# Antibody Fv design against a surface-adhesin protein E-like target

The target was a surface-adhesin protein E-like domain-containing protein from Nitrosomonadales.

Target sequence (residues cited without a prefix): MKKLLVALFFIMFSSNTLAEWVLVQAGKESNEYIDSATIQSSGNLVKMWSLTNISKNIKNIKLGEKSFTIKAIHEYDCKEHKSRALFIAWYNDYMGTGRIVRSSETPNAKWRNIKLDIRKASWKIACGK

Starting Fv (heavy chain H:, light chain L:, each numbered sequentially): VH: QVQLQESGPGLVAPSQSLSITCTVSGFSSTIPQDNWVRQPPGKGLEWLGMITWLDNTYYNSALKSRLSISKDNSKSQVFLKMNSLHTDDTARYYCARQKGDRLGYWGQGTTVTVSS VL: DIVLTQSPASLSASVGETVTITCRASGNSFSLLAWYQQKQGKSPQLLVYYNKRLADGVPSRFSGSGSGTQYSLKINSLQPDDFGSYYCQHLYGYTITFGGGTKLEIK

The predicted pose of the binder on its target:
Amino acid sequence: MKKLLVALFFIMFSSNTLAEWVLVQAGKESNEYIDSATIQSSGNLVKMWSLTNISKNIKNIKLGEKSFTIKAIHEYDCKEHKSRALFIAWYNDYMGTGRIVRSSETPNAKWRNIKLDIRKASWKIACGK
Amino acid sequence: QVQLQESGPGLVAPSQSLSITCTVSGFSSTIPQDNWVRQPPGKGLEWLGMITWLDNTYYNSALKSRLSISKDNSKSQVFLKMNSLHTDDTARYYCARQKGDRLGYWGQGTTVTVSS
Amino acid sequence: DIVLTQSPASLSASVGETVTITCRASGNSFSLLAWYQQKQGKSPQLLVYYNKRLADGVPSRFSGSGSGTQYSLKINSLQPDDFGSYYCQHLYGYTITFGGGTKLEIK
């Protein structure tokens, strides 16, 4: 399990230099992007990388350093309209152009219902809707 | 490579409406989100509006009451309509495909002259 | 809304010189700045994005810098092909804003 996630992590980070980020939700506090070239499907479950730029004037982040970008591997349940984050990395500059200041692997994260337009747009892309 | 081409009327009388079609061709890994930009002769670039892949539209606030953007995905076309034309609307009109937070692909533009 | 103020409005320089064009945003956003080059009679072309990343095929004598509300485009060792107009661009919400432009003329 850990070795498989590490291998997927390296593949996804290596392809990151070729990423074509697409803005899917813009707001006053954050912008969300996806990379549809990273879509991996297995039955009703779909994995896809997302990137979120976070405004400096939104809540302090307790990371010891400032963080302006979150890159994540999200998993989408296309049947049940749910999502979860399997991997999250915080970067100290926008669009992940800085360095990682924290990361977290959550392979058993709880599923969450899609309620916001941000997750709705990304779910539609991941699930081909 | 994505290519965009504008097709418009050339000469239009004041008070009439302007319609421009952007035809998109070629392969792109980019989800289609397209923008309209104009440039009056000898002047700078002015953003007019955009349409998202979910068909939501956003417009330049100063021009919003006169603008309408739509698309036909089956024909890979994006449309700009502008009502109540003034001579100040004389410009070269571009469509451009958005790539993240920037306009990565531009059409050649089409010149529209508003004159009696 | 974000306003981009670009300076200078026009600039004359000789081949081989180094020039700097500036762009100031009226407010901060969490989008990164892009620069476009427009040659006479042509469409704009992306030159720099993410403040400092060169678009494919752009020579390394071009460089972008800046953050927050202050940005610059530097052109080292000017070539004849470099003259034309330059525009900075920001994204705020779904709205794209251009600077007023800088016309670069070769002496």

All structures and binding outcomes described here were computed, not measured.

1. H:W53Y in CDR-H2, compared with the starting design, was predicted to roughly preserve affinity. The tryptophan lay against the helical residues K124 and I125, whereas tyrosine kept I125 and exchanged K124 for the strand residue V24. Either aromatic ring apparently suited this largely nonpolar surface. The starting design remained the template, the best design so far and the basis for the next swap.

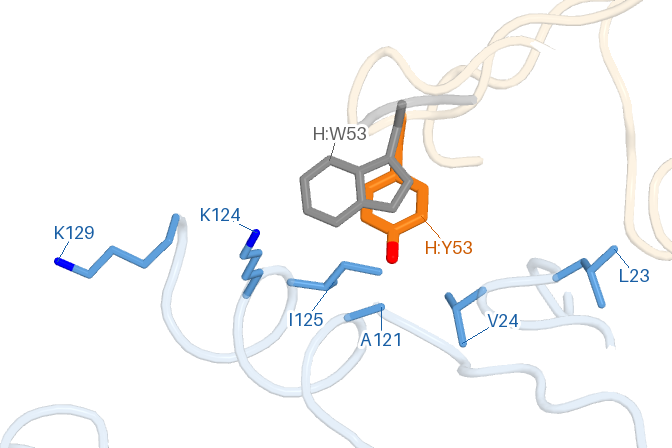
H:W53Y beside target V24, K124 and I125, with the old side chain in gray, the new one in orange and target residues in blue. Here and below, any dashes link polar atoms that lie close in one sampled model; the description keeps to bonds found in a majority of the models.

2. When H:T52L was introduced into CDR-H2 of the template, predicted binding improved. Threonine had made no consistent contact with the target, while leucine just reached the strand residue L23. A longer, nonpolar side chain plausibly suited this hydrophobic neighbor, although so light a contact may not explain the whole gain. The swap was carried forward.

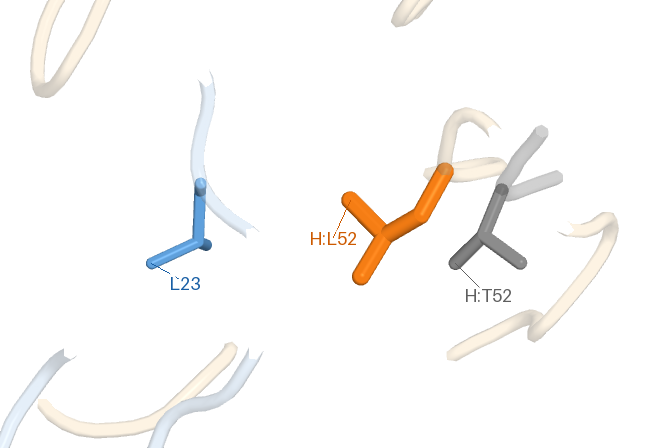
H:T52L shown with target L23.

3. Predicted affinity after H:G100N in CDR-H3 was reduced. Glycine had formed a main-chain hydrogen bond with the backbone of W21; asparagine lost it and only grazed E20. H:D101 gained a hydrogen bond and packing with Y33, but L:F30 lost its contact with K28 and its backbone hydrogen bond to N53. Having no side chain, glycine probably allowed the two backbones to approach closely. The template was retained.

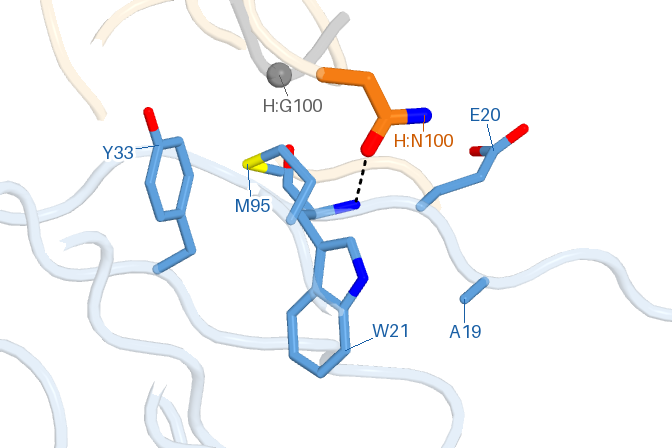
H:G100N shown with target E20, W21 and Y33.

4. L:S29I within CDR-L1 was predicted to strongly disfavor binding. The backbone of the serine had been hydrogen-bonded to target Y94. The variant could not be placed reliably on the target, so its contacts offered no explanation, and the swap was dropped.

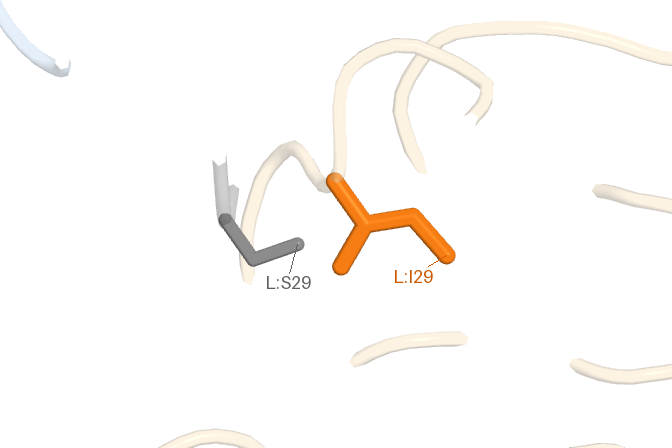
L:S29I laid onto the template's pose, with no target residue near enough to draw.

5. L:S29V, compared with the template, was predicted to reduce affinity sharply. Valine made no lasting target contact, and the backbone hydrogen bond to Y94 was gone. The binder shifted on the target, and neighboring L:F30 lost K28, E29 and S30. Because the original bond came from the main chain, the branched, nonpolar side chain probably acted indirectly, by altering the shape of the loop. Serine was kept.

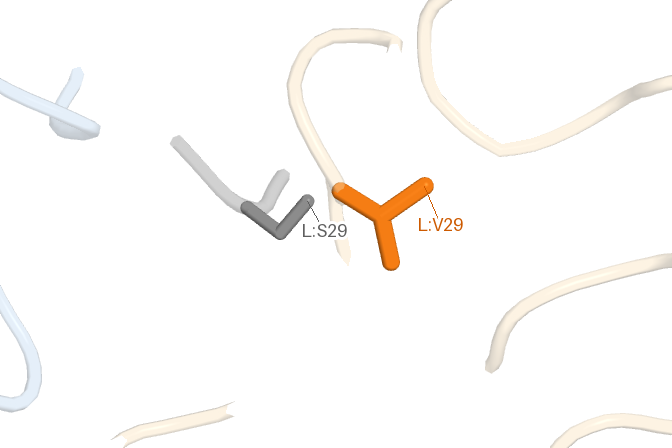
L:S29V, with no target residue near enough to draw.

6. When L:L32R was introduced into CDR-L1, modelled binding declined. Leucine had rested against Y94 and M95 in a target loop, whereas arginine only brushed Y94. L:F30 also lost its packing and backbone hydrogen bond with N53, although H:D101 gained a hydrogen bond to Y33. A long, charged side chain appeared poorly matched to a patch formed by an aromatic ring and a methionine. The template was unchanged.

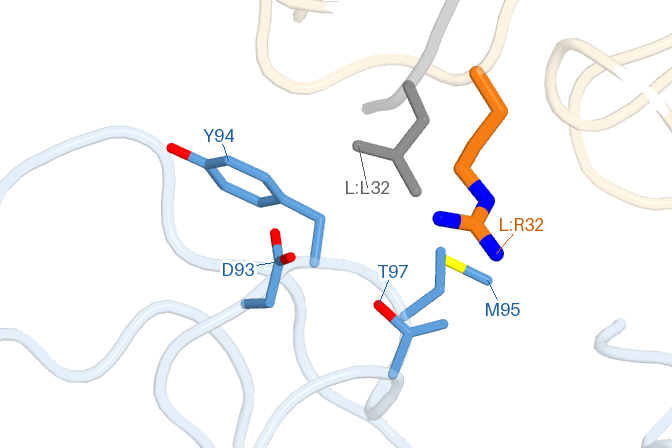
L:L32R shown with target D93, Y94, M95 and T97.

7. Computed affinity after H:G100K in CDR-H3 was reduced. Lysine formed a salt bridge and a backbone hydrogen bond with E20, but the backbone pairing with W21 disappeared. Elsewhere, H:L52 gained Q25 and H:D101 gained Y33, while L:F30 lost K28. Both replacements of this glycine thus gave up the W21 bond, suggesting that even a complementary charge could not make up for the backbone fit. The swap was not kept.

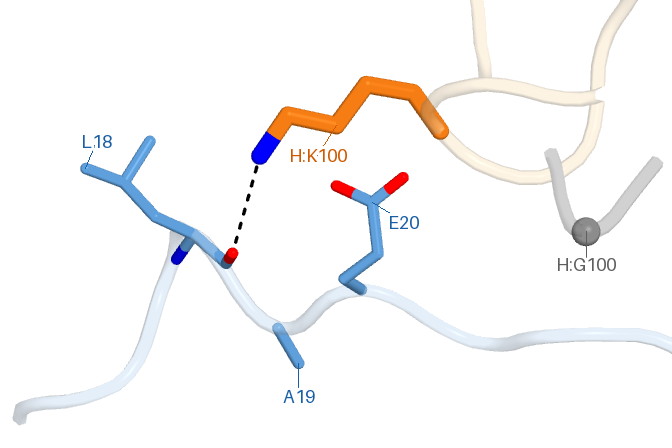
H:G100K shown with target L18, A19 and E20, with the old binder laid onto the new pose.

8. L:S29L within CDR-L1 strongly disfavored predicted binding. No dependable bound arrangement emerged, so the fate of the backbone bond to Y94 could not be assessed. Leucine lacks the beta-branching of isoleucine and valine, which made added bulk or loss of the serine hydroxyl a likelier common cause. The template kept its serine.

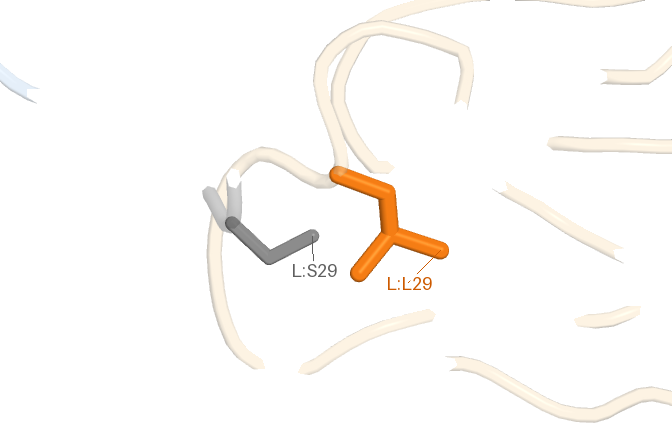
L:S29L laid onto the template's pose, with no target residue within drawing range.

9. L:L91I in CDR-L3, compared with the template, was predicted to reduce affinity. Leucine had made glancing contacts with the strand residues L23, N31 and Y33, of which isoleucine retained only L23. The two side chains match in size and are similarly hydrophobic, so the loss probably reflected shape: branching nearer the backbone may have fitted this surface less well. Leucine was retained.

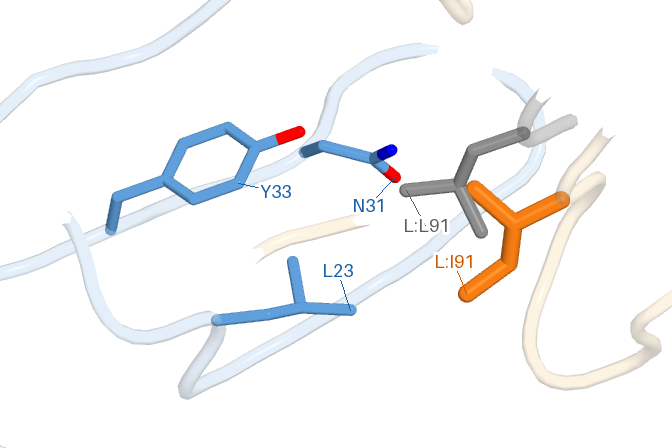
L:L91I shown with target L23, N31 and Y33.

10. When H:Q33P was introduced into CDR-H1, predicted binding improved. Glutamine had contacted V22 and hydrogen-bonded to the backbone of L23; proline kept the V22 contact and gave up the bond. Packing also changed elsewhere: H:W53 gained V22, H:L54 gained I125 and H:D101 gained M95, while H:I31 lost V22. The compact, rigid ring may have let the heavy-chain loops settle against these hydrophobic residues, outweighing the lost polar interaction. The template now carried H:Q33P/H:T52L.

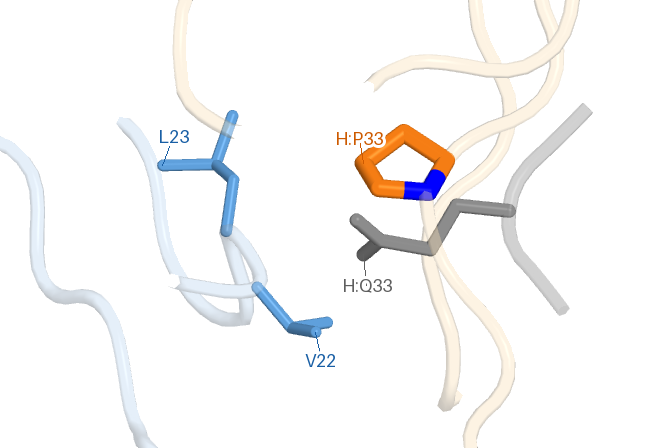
H:Q33P shown with target V22 and L23.

11. Expected affinity after H:K99R in CDR-H3 was essentially unchanged. In this template lysine lay against the loop residue E20. Arginine kept that contact and added a salt bridge, while H:Y58 lost its hydrogen bond to the backbone of A26. The two changes may have offset each other, or the charge pair may simply have contributed little. The template stayed as it was.

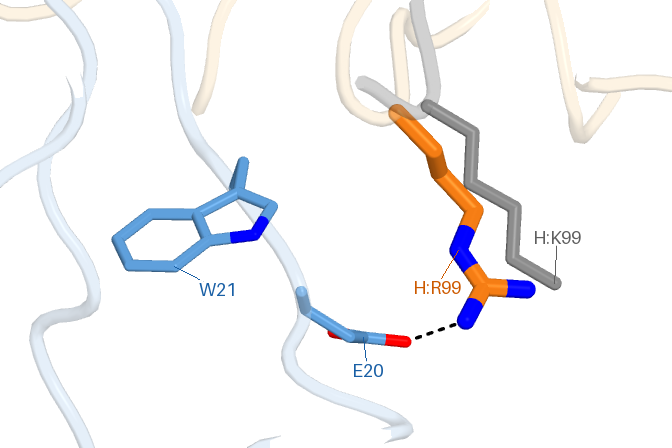
H:K99R shown with target E20 and W21.

12. L:F30H within CDR-L1 was predicted to weaken binding greatly. Phenylalanine had nestled among K28, E29, S30, N31, N53, I54, S55 and Y94, with its backbone hydrogen-bonded to N53. Histidine contacted only F68 and Y94. In addition, H:D101 lost M95 and L:L32 lost T97. The smaller, more polar ring apparently could not hold the same site, so aromatic character alone seemed insufficient. The swap was discarded.

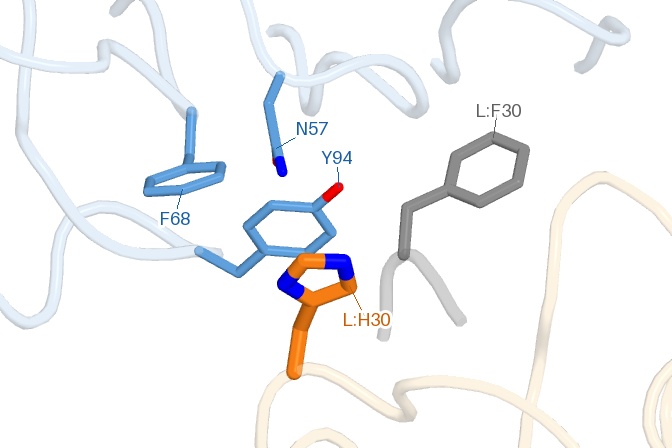
L:F30H shown with target N57, F68 and Y94, with the old binder laid onto the new pose.

13. H:I31M in CDR-H1, compared with the template, was predicted to leave affinity about the same. Isoleucine no longer had a stable target contact, whereas the longer methionine reached I125. H:W53 exchanged V22 for K124, H:L54 lost I125, and L:Y94 gained G27. Packing near the helix thus seemed to be redistributed more than strengthened, and the swap was not adopted.

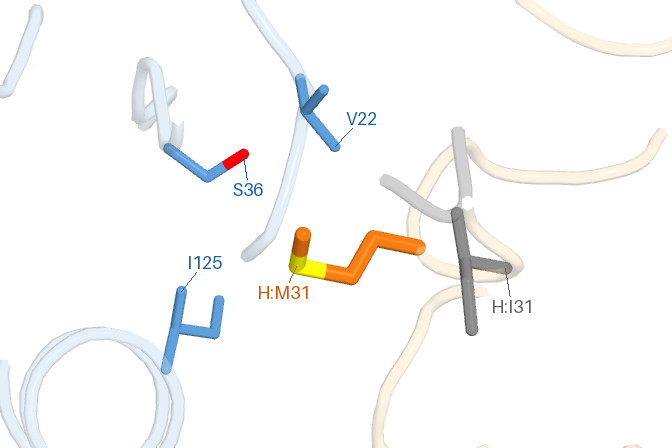
H:I31M shown with target V22, S36 and I125.

14. When H:K99H was introduced into CDR-H3, modelled binding held steady. Histidine stayed against E20 and added a hydrogen bond to it, while L:Y94 lost K28. Lysine, arginine and histidine all contacted E20 and fared similarly, suggesting that a salt bridge was not required here. The template kept lysine.

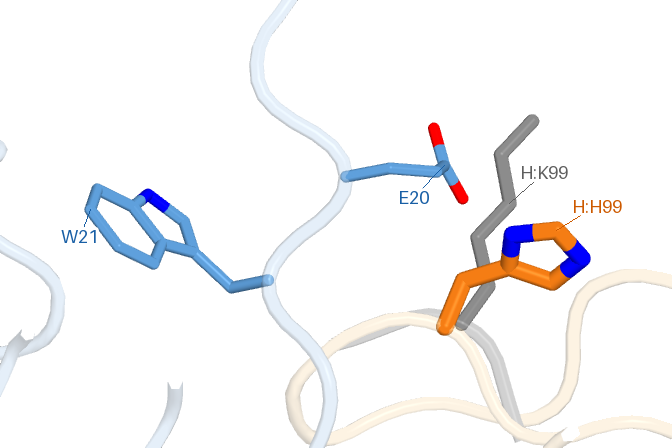
H:K99H shown with target E20 and W21.

15. H:D101V within CDR-H3 had a roughly neutral influence on predicted binding. Valine lay against M95 as aspartate had, so the negative charge appeared dispensable. H:M50 gained L23, while L:F30 lost K28, E29 and S30. The same L:F30 contacts had disappeared in step 5, which suggested that their loss alone did not explain that much larger decline. The swap was not carried forward.

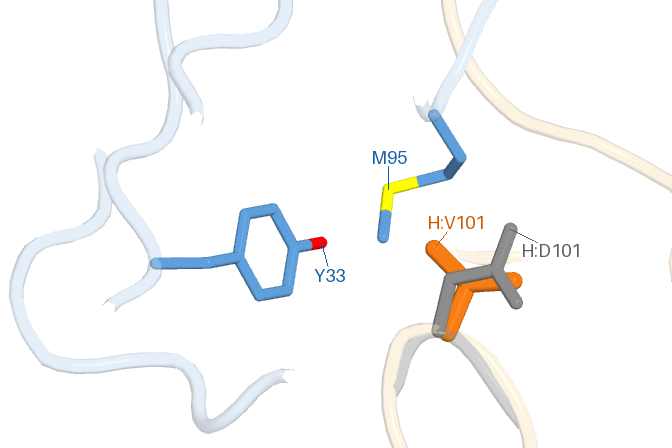
H:D101V shown with target Y33 and M95.

The best design overall was H:Q33P/H:T52L, which was predicted to bind far better than the starting Fv. Its interface was modelled with confidence.

Final sequence: VH: QVQLQESGPGLVAPSQSLSITCTVSGFSSTIPPDNWVRQPPGKGLEWLGMILWLDNTYYNSALKSRLSISKDNSKSQVFLKMNSLHTDDTARYYCARQKGDRLGYWGQGTTVTVSS VL: DIVLTQSPASLSASVGETVTITCRASGNSFSLLAWYQQKQGKSPQLLVYYNKRLADGVPSRFSGSGSGTQYSLKINSLQPDDFGSYYCQHLYGYTITFGGGTKLEIK

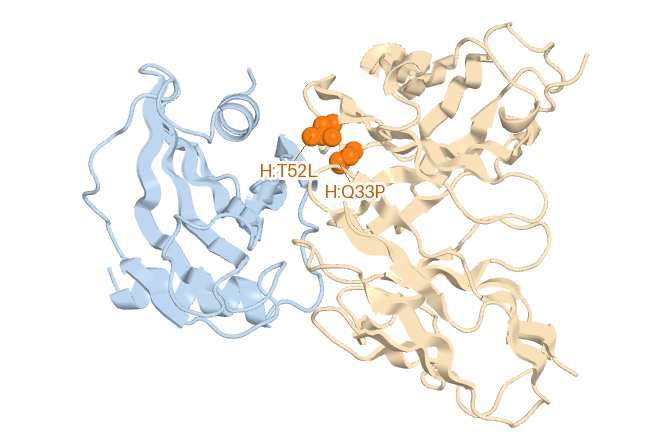
The final complex, with the target in pale blue, the binder in pale orange and the side chains of H:Q33P/H:T52L as orange spheres.

On the light chain, the predictions favored phenylalanine at L:30, set between target segments K28–N31 and N53–S55, and a small, polar serine at L:29, whose backbone bonded to Y94. Histidine at the first position and aliphatic side chains at the second caused the largest predicted losses. The target loop bearing Y94, M95 and T97 was met by nonpolar L:L32 and aromatic L:Y50, and arginine at L:32 was disfavored. At L:91, leucine was preferred to isoleucine despite its light contacts.

On the heavy chain, the predictions favored hydrophobic coverage of the target's strand and helix: proline at H:33 against V22, leucine at H:52, which met V24 in the final model, and tryptophan or tyrosine at H:53 against I125. H:L54, which was never varied, covered A121, K124 and I125. Glycine was favored at H:100, where asparagine and lysine both removed the backbone bond to W21. H:31, H:99 and H:101 tolerated the swaps tried without gaining from them. Overall, the models favored nonpolar side chains facing V22–V24 with CDR-L1 and H:G100 left intact, and showed no net benefit from extra polar bonds to E20.